An aspartate at the end of a helix, just before a loop, is the most distinctive residue of this site on the bacterial ribonuclease VapC. The binder is a nanobody, numbered sequentially along its chain. All structures and mutation effects here come from computer predictions, not measurements.

Target sequence: MSAEPWFVDTNVLVYIFDDDSPRKQKVARELLDEEADRIVLSTQVLSEFYVTVTRKLARPLSTDRAIEALDALCDLPIHTLGTEVVRLAVRRSARSQVSYWDALIIETALAAGATVLLTEDLQDGQKFGDLRVANPLLGRPT

Starting nanobody: EVQLVESGGGVVQPGGSLRLSCVASRIQYSRMYNAWYRQTPGNQRDWLATIEIQATSMYADSVKGRFTVSRDNAKNTVYLQMNSLRPEDTALYYCRDIIREYWGQGTLVTVSS

Here is the predicted structure of the unmutated complex.
Amino acid sequence: MSAEPWFVDTNVLVYIFDDDSPRKQKVARELLDEEADRIVLSTQVLSEFYVTVTRKLARPLSTDRAIEALDALCDLPIHTLGTEVVRLAVRRSARSQVSYWDALIIETALAAGATVLLTEDLQDGQKFGDLRVANPLLGRPT
Amino acid sequence: EVQLVESGGGVVQPGGSLRLSCVASRIQYSRMYNAWYRQTPGNQRDWLATIEIQATSMYADSVKGRFTVSRDNAKNTVYLQMNSLRPEDTALYYCRDIIREYWGQGTLVTVSS
């Protein structure tokens, strides 16, 4: 890996495909234009991606397009979510004010070796060990 | 915003060859998952070939053995080598980025008998 990895959460990833959010779409596409060699996803992100783009967008992707996109995304580095990450997430959520689902994304990003977690859902700039949260809709991370 | 730009189209006789090129309008464009399509008037765009991030290629049955997709990472360019061209290959040819949905304007290939 030639650059420090950046973990992309589902909410950011799906904007690439969201024609009804053109400003956010542009931000997400440009992120990949410039930083694709850093991007890491997880098996959970891929699963959530499929459901979100086929069921939750104002203009959902067809099943065929969603499969096409998923297959292409699988060529990126994908962290397989294992039981140890689940156990760490449970402990984090039990000992902090972070929800279980946020704890899971944090622990997955850490396990993937990422230094940046790109998401809308947590506090921009917040740190968890060597991991920094960045909301790319508020500005390009550095 | 990235714009893909196709070139290399033209007029050839049946049995001839052409090599299409696809470049990006910005030097900062990272190629990830690219494909070639073609379109005749009044029809949908037909998928022809895909080159994956790891340079594995896939082809539609109609062009398998005649067309070859390739990538030159040093030039950040995707190619479509078209051999043994037939009149039914006459079309407007498009390059696409499958993940980011960038498209080109197309390059015209005419195979005249």

## Trial 1: CDR2 and CDR3

Should I worry about I53T+Y102K, or welcome it? Worry, as binding is predicted to worsen. Binder Ile53 rests against that aspartate, Asp75, and hydrogen-bonds to it through its backbone, while binder Tyr102 lies against target Arg29 and hydrogen-bonds to Asp33. The variant has no reliable pose, and either mutation could be responsible.

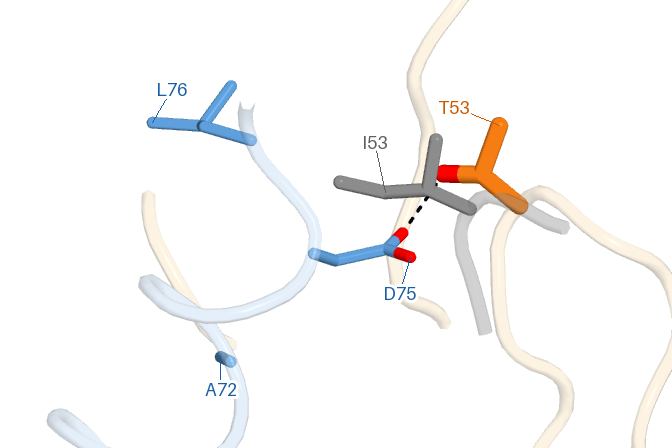
I53T near target Ala72, Asp75 and Leu76, with the old side chain gray, the new one orange and target residues blue. Only one of the repeated predictions is pictured each time, with dashes for its possible hydrogen bonds; some don't hold up in repeat predictions, and the text doesn't count them.

## Trial 2: CDR1

Does Y33L gain or lose affinity? It loses predicted affinity. Binder Tyr33 covers target Ala72 and Asp75, and with leucine the placement becomes uncertain. A broad ring may suit this shallow helical surface better.

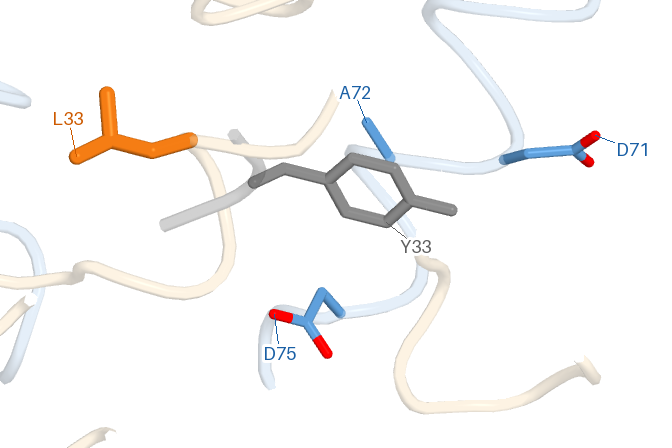
Y33L near target Asp71, Ala72 and Asp75.

## Trial 3: CDR1

Is Y29H a help, a hindrance or neither? A predicted hindrance. Binder Tyr29 only grazes target Asp33, which hardly explains why histidine leaves the pose in doubt.

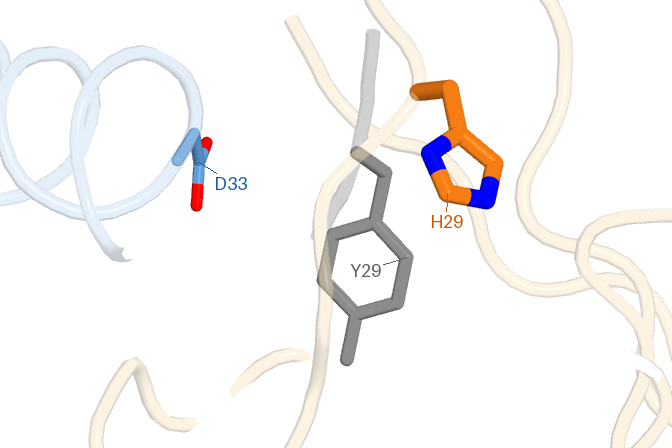
Y29H near target Asp33.

## Trial 4: CDR2 and CDR3

Is I53L+R96N predicted to be the better binder? No, it is predicted worse, with no dependable pose. Leucine reshapes the side chain against target Asp75, and asparagine cannot replace binder Arg96's salt bridge to target Glu68. Either loss may outweigh removing a positive charge near target Arg65.

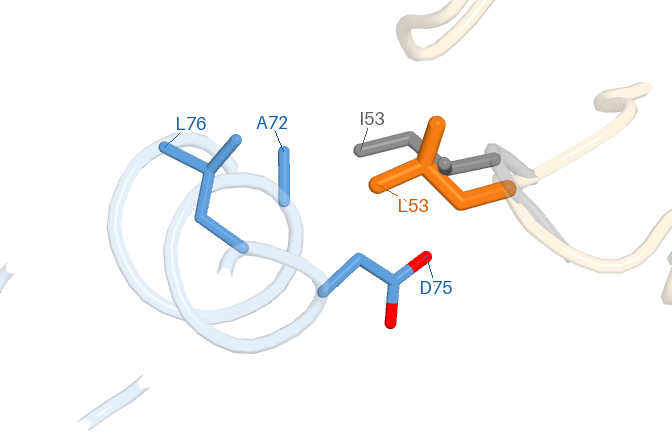
I53L laid onto the earlier pose, near target Ala72, Asp75 and Leu76.

## Trial 5: CDR1 and CDR3

How does S30N+Y102F alter the interaction? The modelled interaction is diminished. Binder Ser30 merely brushes target Asp33 and Ala36, while phenylalanine at 102 keeps the ring but cannot hydrogen-bond to Asp33. Without a trustworthy pose, the cause stays open.

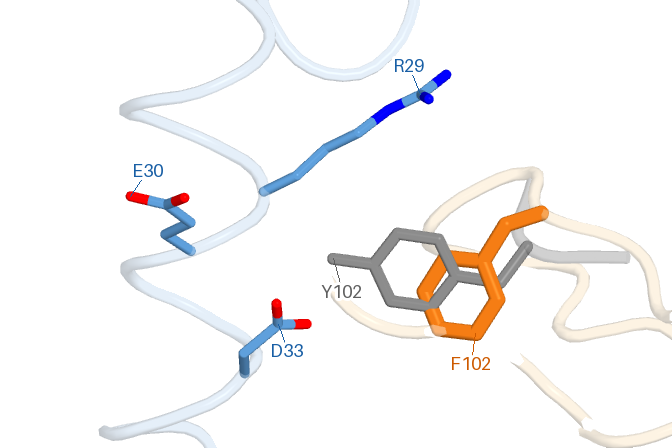
Y102F laid onto the earlier pose, near target Arg29, Glu30 and Asp33.

## Trial 6: CDR1 and CDR3

Is Y33W+I99K cause for worry or for hope? Worry, since binding is expected to weaken. Binder Ile99 sits against target Ala72 and Leu73, a nonpolar patch that probably disfavors lysine's charge. Tryptophan might also crowd Ala72 and Asp75, but the variant's placement is too uncertain to tell.

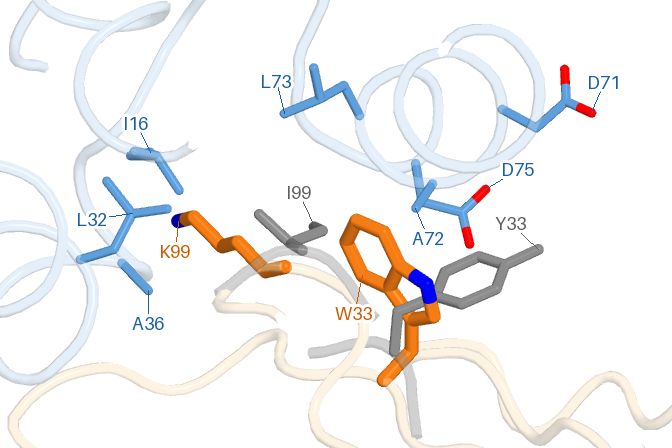
I99K and Y33W laid onto the earlier pose, near target Leu32, Ala72, Leu73 and Asp75.

## Trial 7: CDR1 and CDR3

Does affinity rise or fall with Y29F+Y102N? It is predicted to fall, and no clear pose emerges. Binder Tyr29 has little contact to lose, whereas asparagine at 102 removes the ring lying against target Arg29 and Asp33, a plausible but unisolated cause.

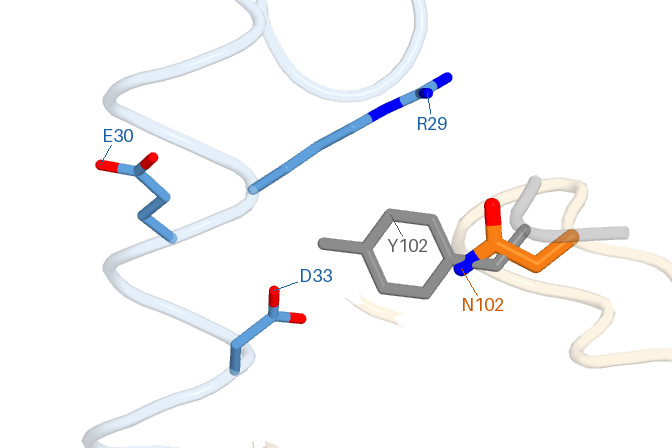
Y102N near target Arg29, Glu30 and Asp33.

## Trial 8: CDR1 and CDR3

What is the verdict on Q28N+I99Y? A hindrance to predicted binding, with an unresolved pose. Binder Gln28 only skims target Asp33 and Glu34. Tyrosine may be too bulky where binder Ile99 meets target Ala72 and Leu73.

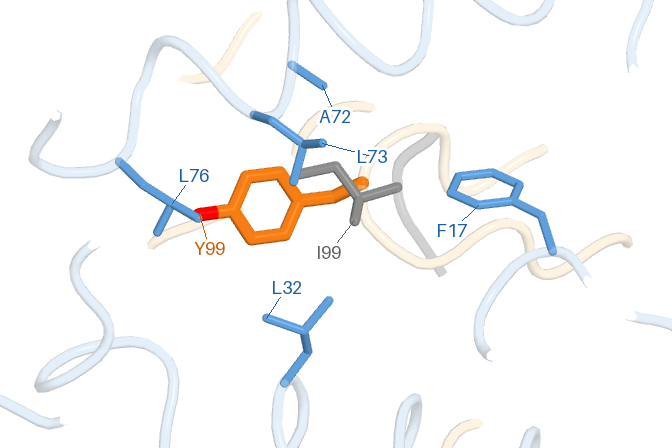
I99Y near target Phe17, Leu32, Ala72, Leu73 and Leu76.

## Trial 9: CDR1

Is S30R+M32L expected to outbind the starting nanobody? Yes, it is predicted better and becomes the working design. Where serine hardly reached the target, binder Arg30 forms a salt bridge with Asp37. Binder Leu32 keeps none of methionine's steady packing against target Leu32, Ala36 and Leu76.

Elsewhere, binder Ile99 gains contact with target Leu32 and binder Arg100 packs against target Arg29, while binder Glu52 and Ile53 leave Asp75. The salt bridge is a tempting explanation, but neither mutation is tested alone.

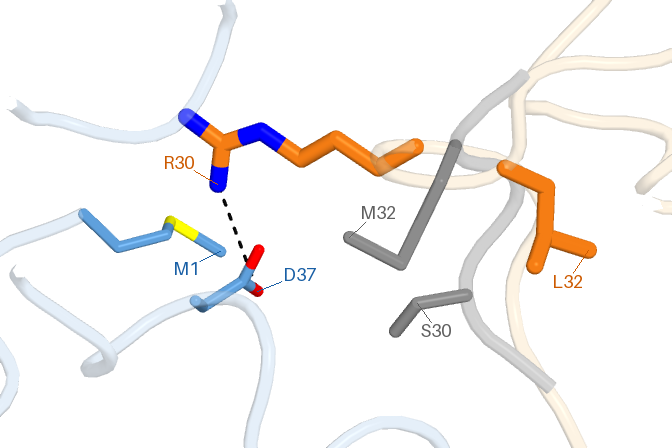
S30R+M32L, with the old binder laid onto the new pose, near target Met1 and Asp37.

## Trial 10: CDR2

What does Q54R do to the interaction? It diminishes it in the prediction. Binder Gln54 hydrogen-bonds through its backbone to target Asp75. Arginine might seem a natural partner for that acid, yet the pose becomes unreliable, and the contacts do not say why.

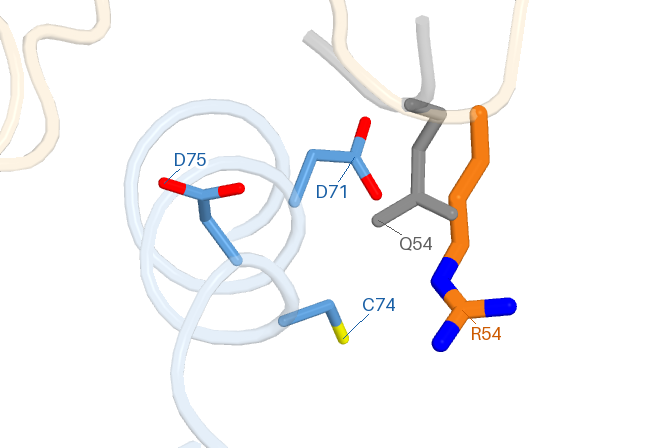
Q54R near target Asp71, Cys74 and Asp75.

## Trial 11: CDR1 and CDR3

Should I fear or welcome I27M+E101R? Fear it, as predicted binding is far worse, with no credible pose. Binder Ile27 has no steady contact, but Glu101 forms a salt bridge with target Arg65. Reversing that charge probably introduces repulsion, though methionine may contribute to the loss.

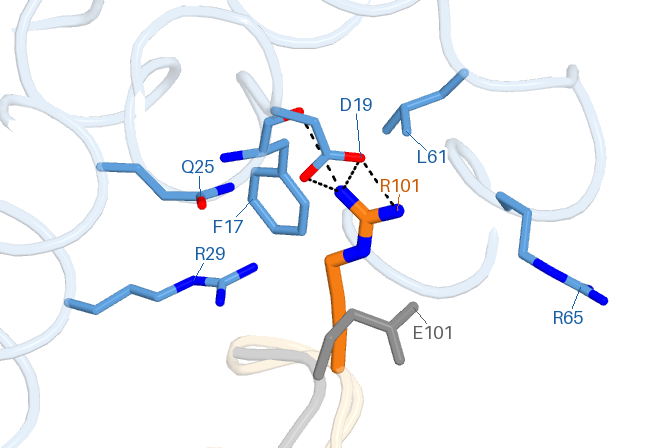
E101R near target Asp19, Arg29 and Arg65.

## Trial 12: CDR1

Does R31F gain or lose affinity? It gains a great deal of predicted affinity and joins the working design. Neither side chain steadily touches the target, so the effect looks indirect, perhaps through the shape of CDR1.

Binder Arg30 gains a backbone hydrogen bond to target Asp33, and binder Ile53 recovers its own to Asp75, with binder Glu52 again near that like charge. The gain comes despite binder Ile99 leaving target Leu32 and binder Tyr102 leaving Asp33.

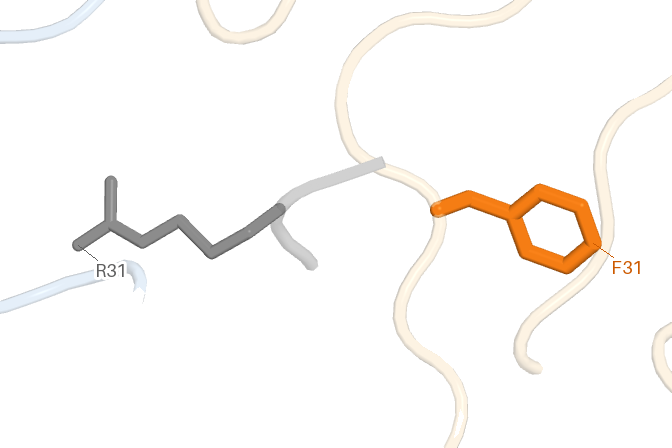
R31F, with the old binder laid onto the new pose and no target residue close enough to draw.

## Trial 13: CDR2 and CDR3

Would you call Q54R+E101D a help or a hindrance? A predicted help, and both mutations are carried forward. Binder Arg54 keeps the packing and backbone hydrogen bonds that glutamine now makes with target Asp75, and binder Glu52 also settles against it.

The shorter binder Asp101 rests on target Arg65, giving up the salt bridge but escaping glutamate's proximity to the like-charged target Glu68. Since Q54R alone hurts in trial 10, either its partner or the changed background may make the difference.

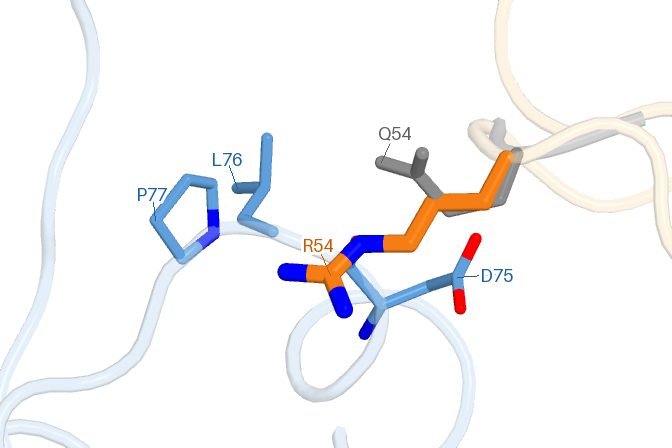
Q54R near target Asp75, Leu76 and Pro77.

## Trial 14: CDR2

Is I53N predicted to bind better? No, far worse. Binder Asn53 keeps the backbone hydrogen bond to target Asp75 but loses isoleucine's packing against Asp75 and Leu76. Neighboring Arg54 also loses its packing and the bond from its own backbone to Asp75. Isoleucine's nonpolar, branched shape seems to seat the loop, consistent with the earlier threonine and leucine variants.

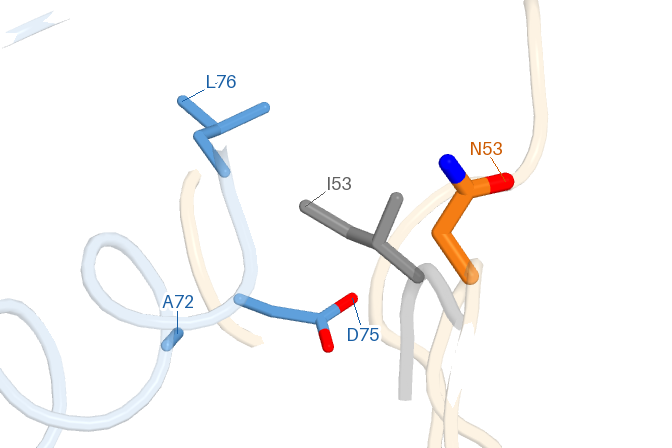
I53N near target Ala72, Asp75 and Leu76.

## Trial 15: CDR3

How does R96H+D101W change the interaction? The computed interaction is diminished. Binder His96 has no steady contact, forfeiting arginine's salt bridge to target Glu68, while binder Trp101 still rests on target Arg65. The lost bridge is the likelier cause, though it is not isolated.

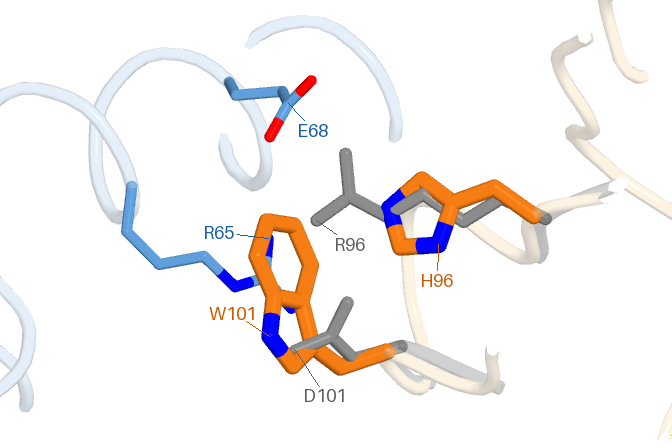
R96H+D101W near target Arg65 and Glu68.

## What this target wants

The best design carries S30R+R31F+M32L+Q54R+E101D. It has a confidently modelled interface and is predicted to bind far better than the start.

Final nanobody: EVQLVESGGGVVQPGGSLRLSCVASRIQYRFLYNAWYRQTPGNQRDWLATIEIRATSMYADSVKGRFTVSRDNAKNTVYLQMNSLRPEDTALYYCRDIIRDYWGQGTLVTVSS

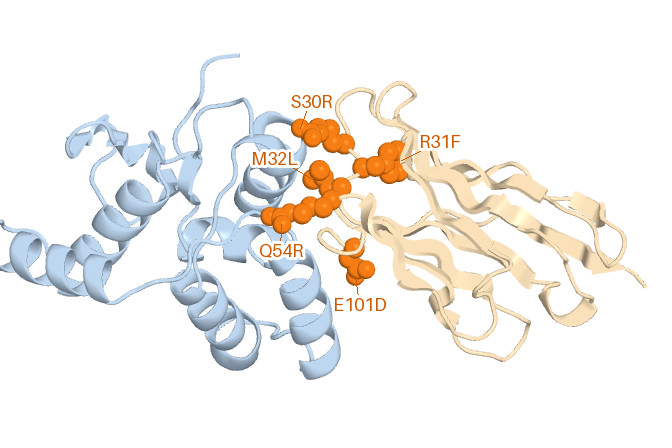
The final complex, with the target pale blue, the binder pale orange and side chains that differ from the start as orange spheres.

The predictions favor arginines facing the target's acids: binder Arg26 with Glu30, Arg30 with Asp37, Arg96 with Glu68 and Arg100 with Asp33. They also favor close packing, with binder Tyr33 and Ile99 on target Ala72, Ile53 on Asp75 and Leu76, and Tyr102 on Arg29. Binder Leu32 ends up against target Leu32 and Ala36.

Backbone hydrogen bonds tie binder residues 53 and 54 to target Asp75, and 98 and 99 to Arg65. Away from direct contact, phenylalanine is strongly preferred to arginine at binder position 31.

The single mutations argue against a polar asparagine at binder position 53, leucine at 33 and histidine at 29. Less certainly, the paired ones argue against arginine at 101, lysine or tyrosine at 99, and replacing Arg96 or Tyr102.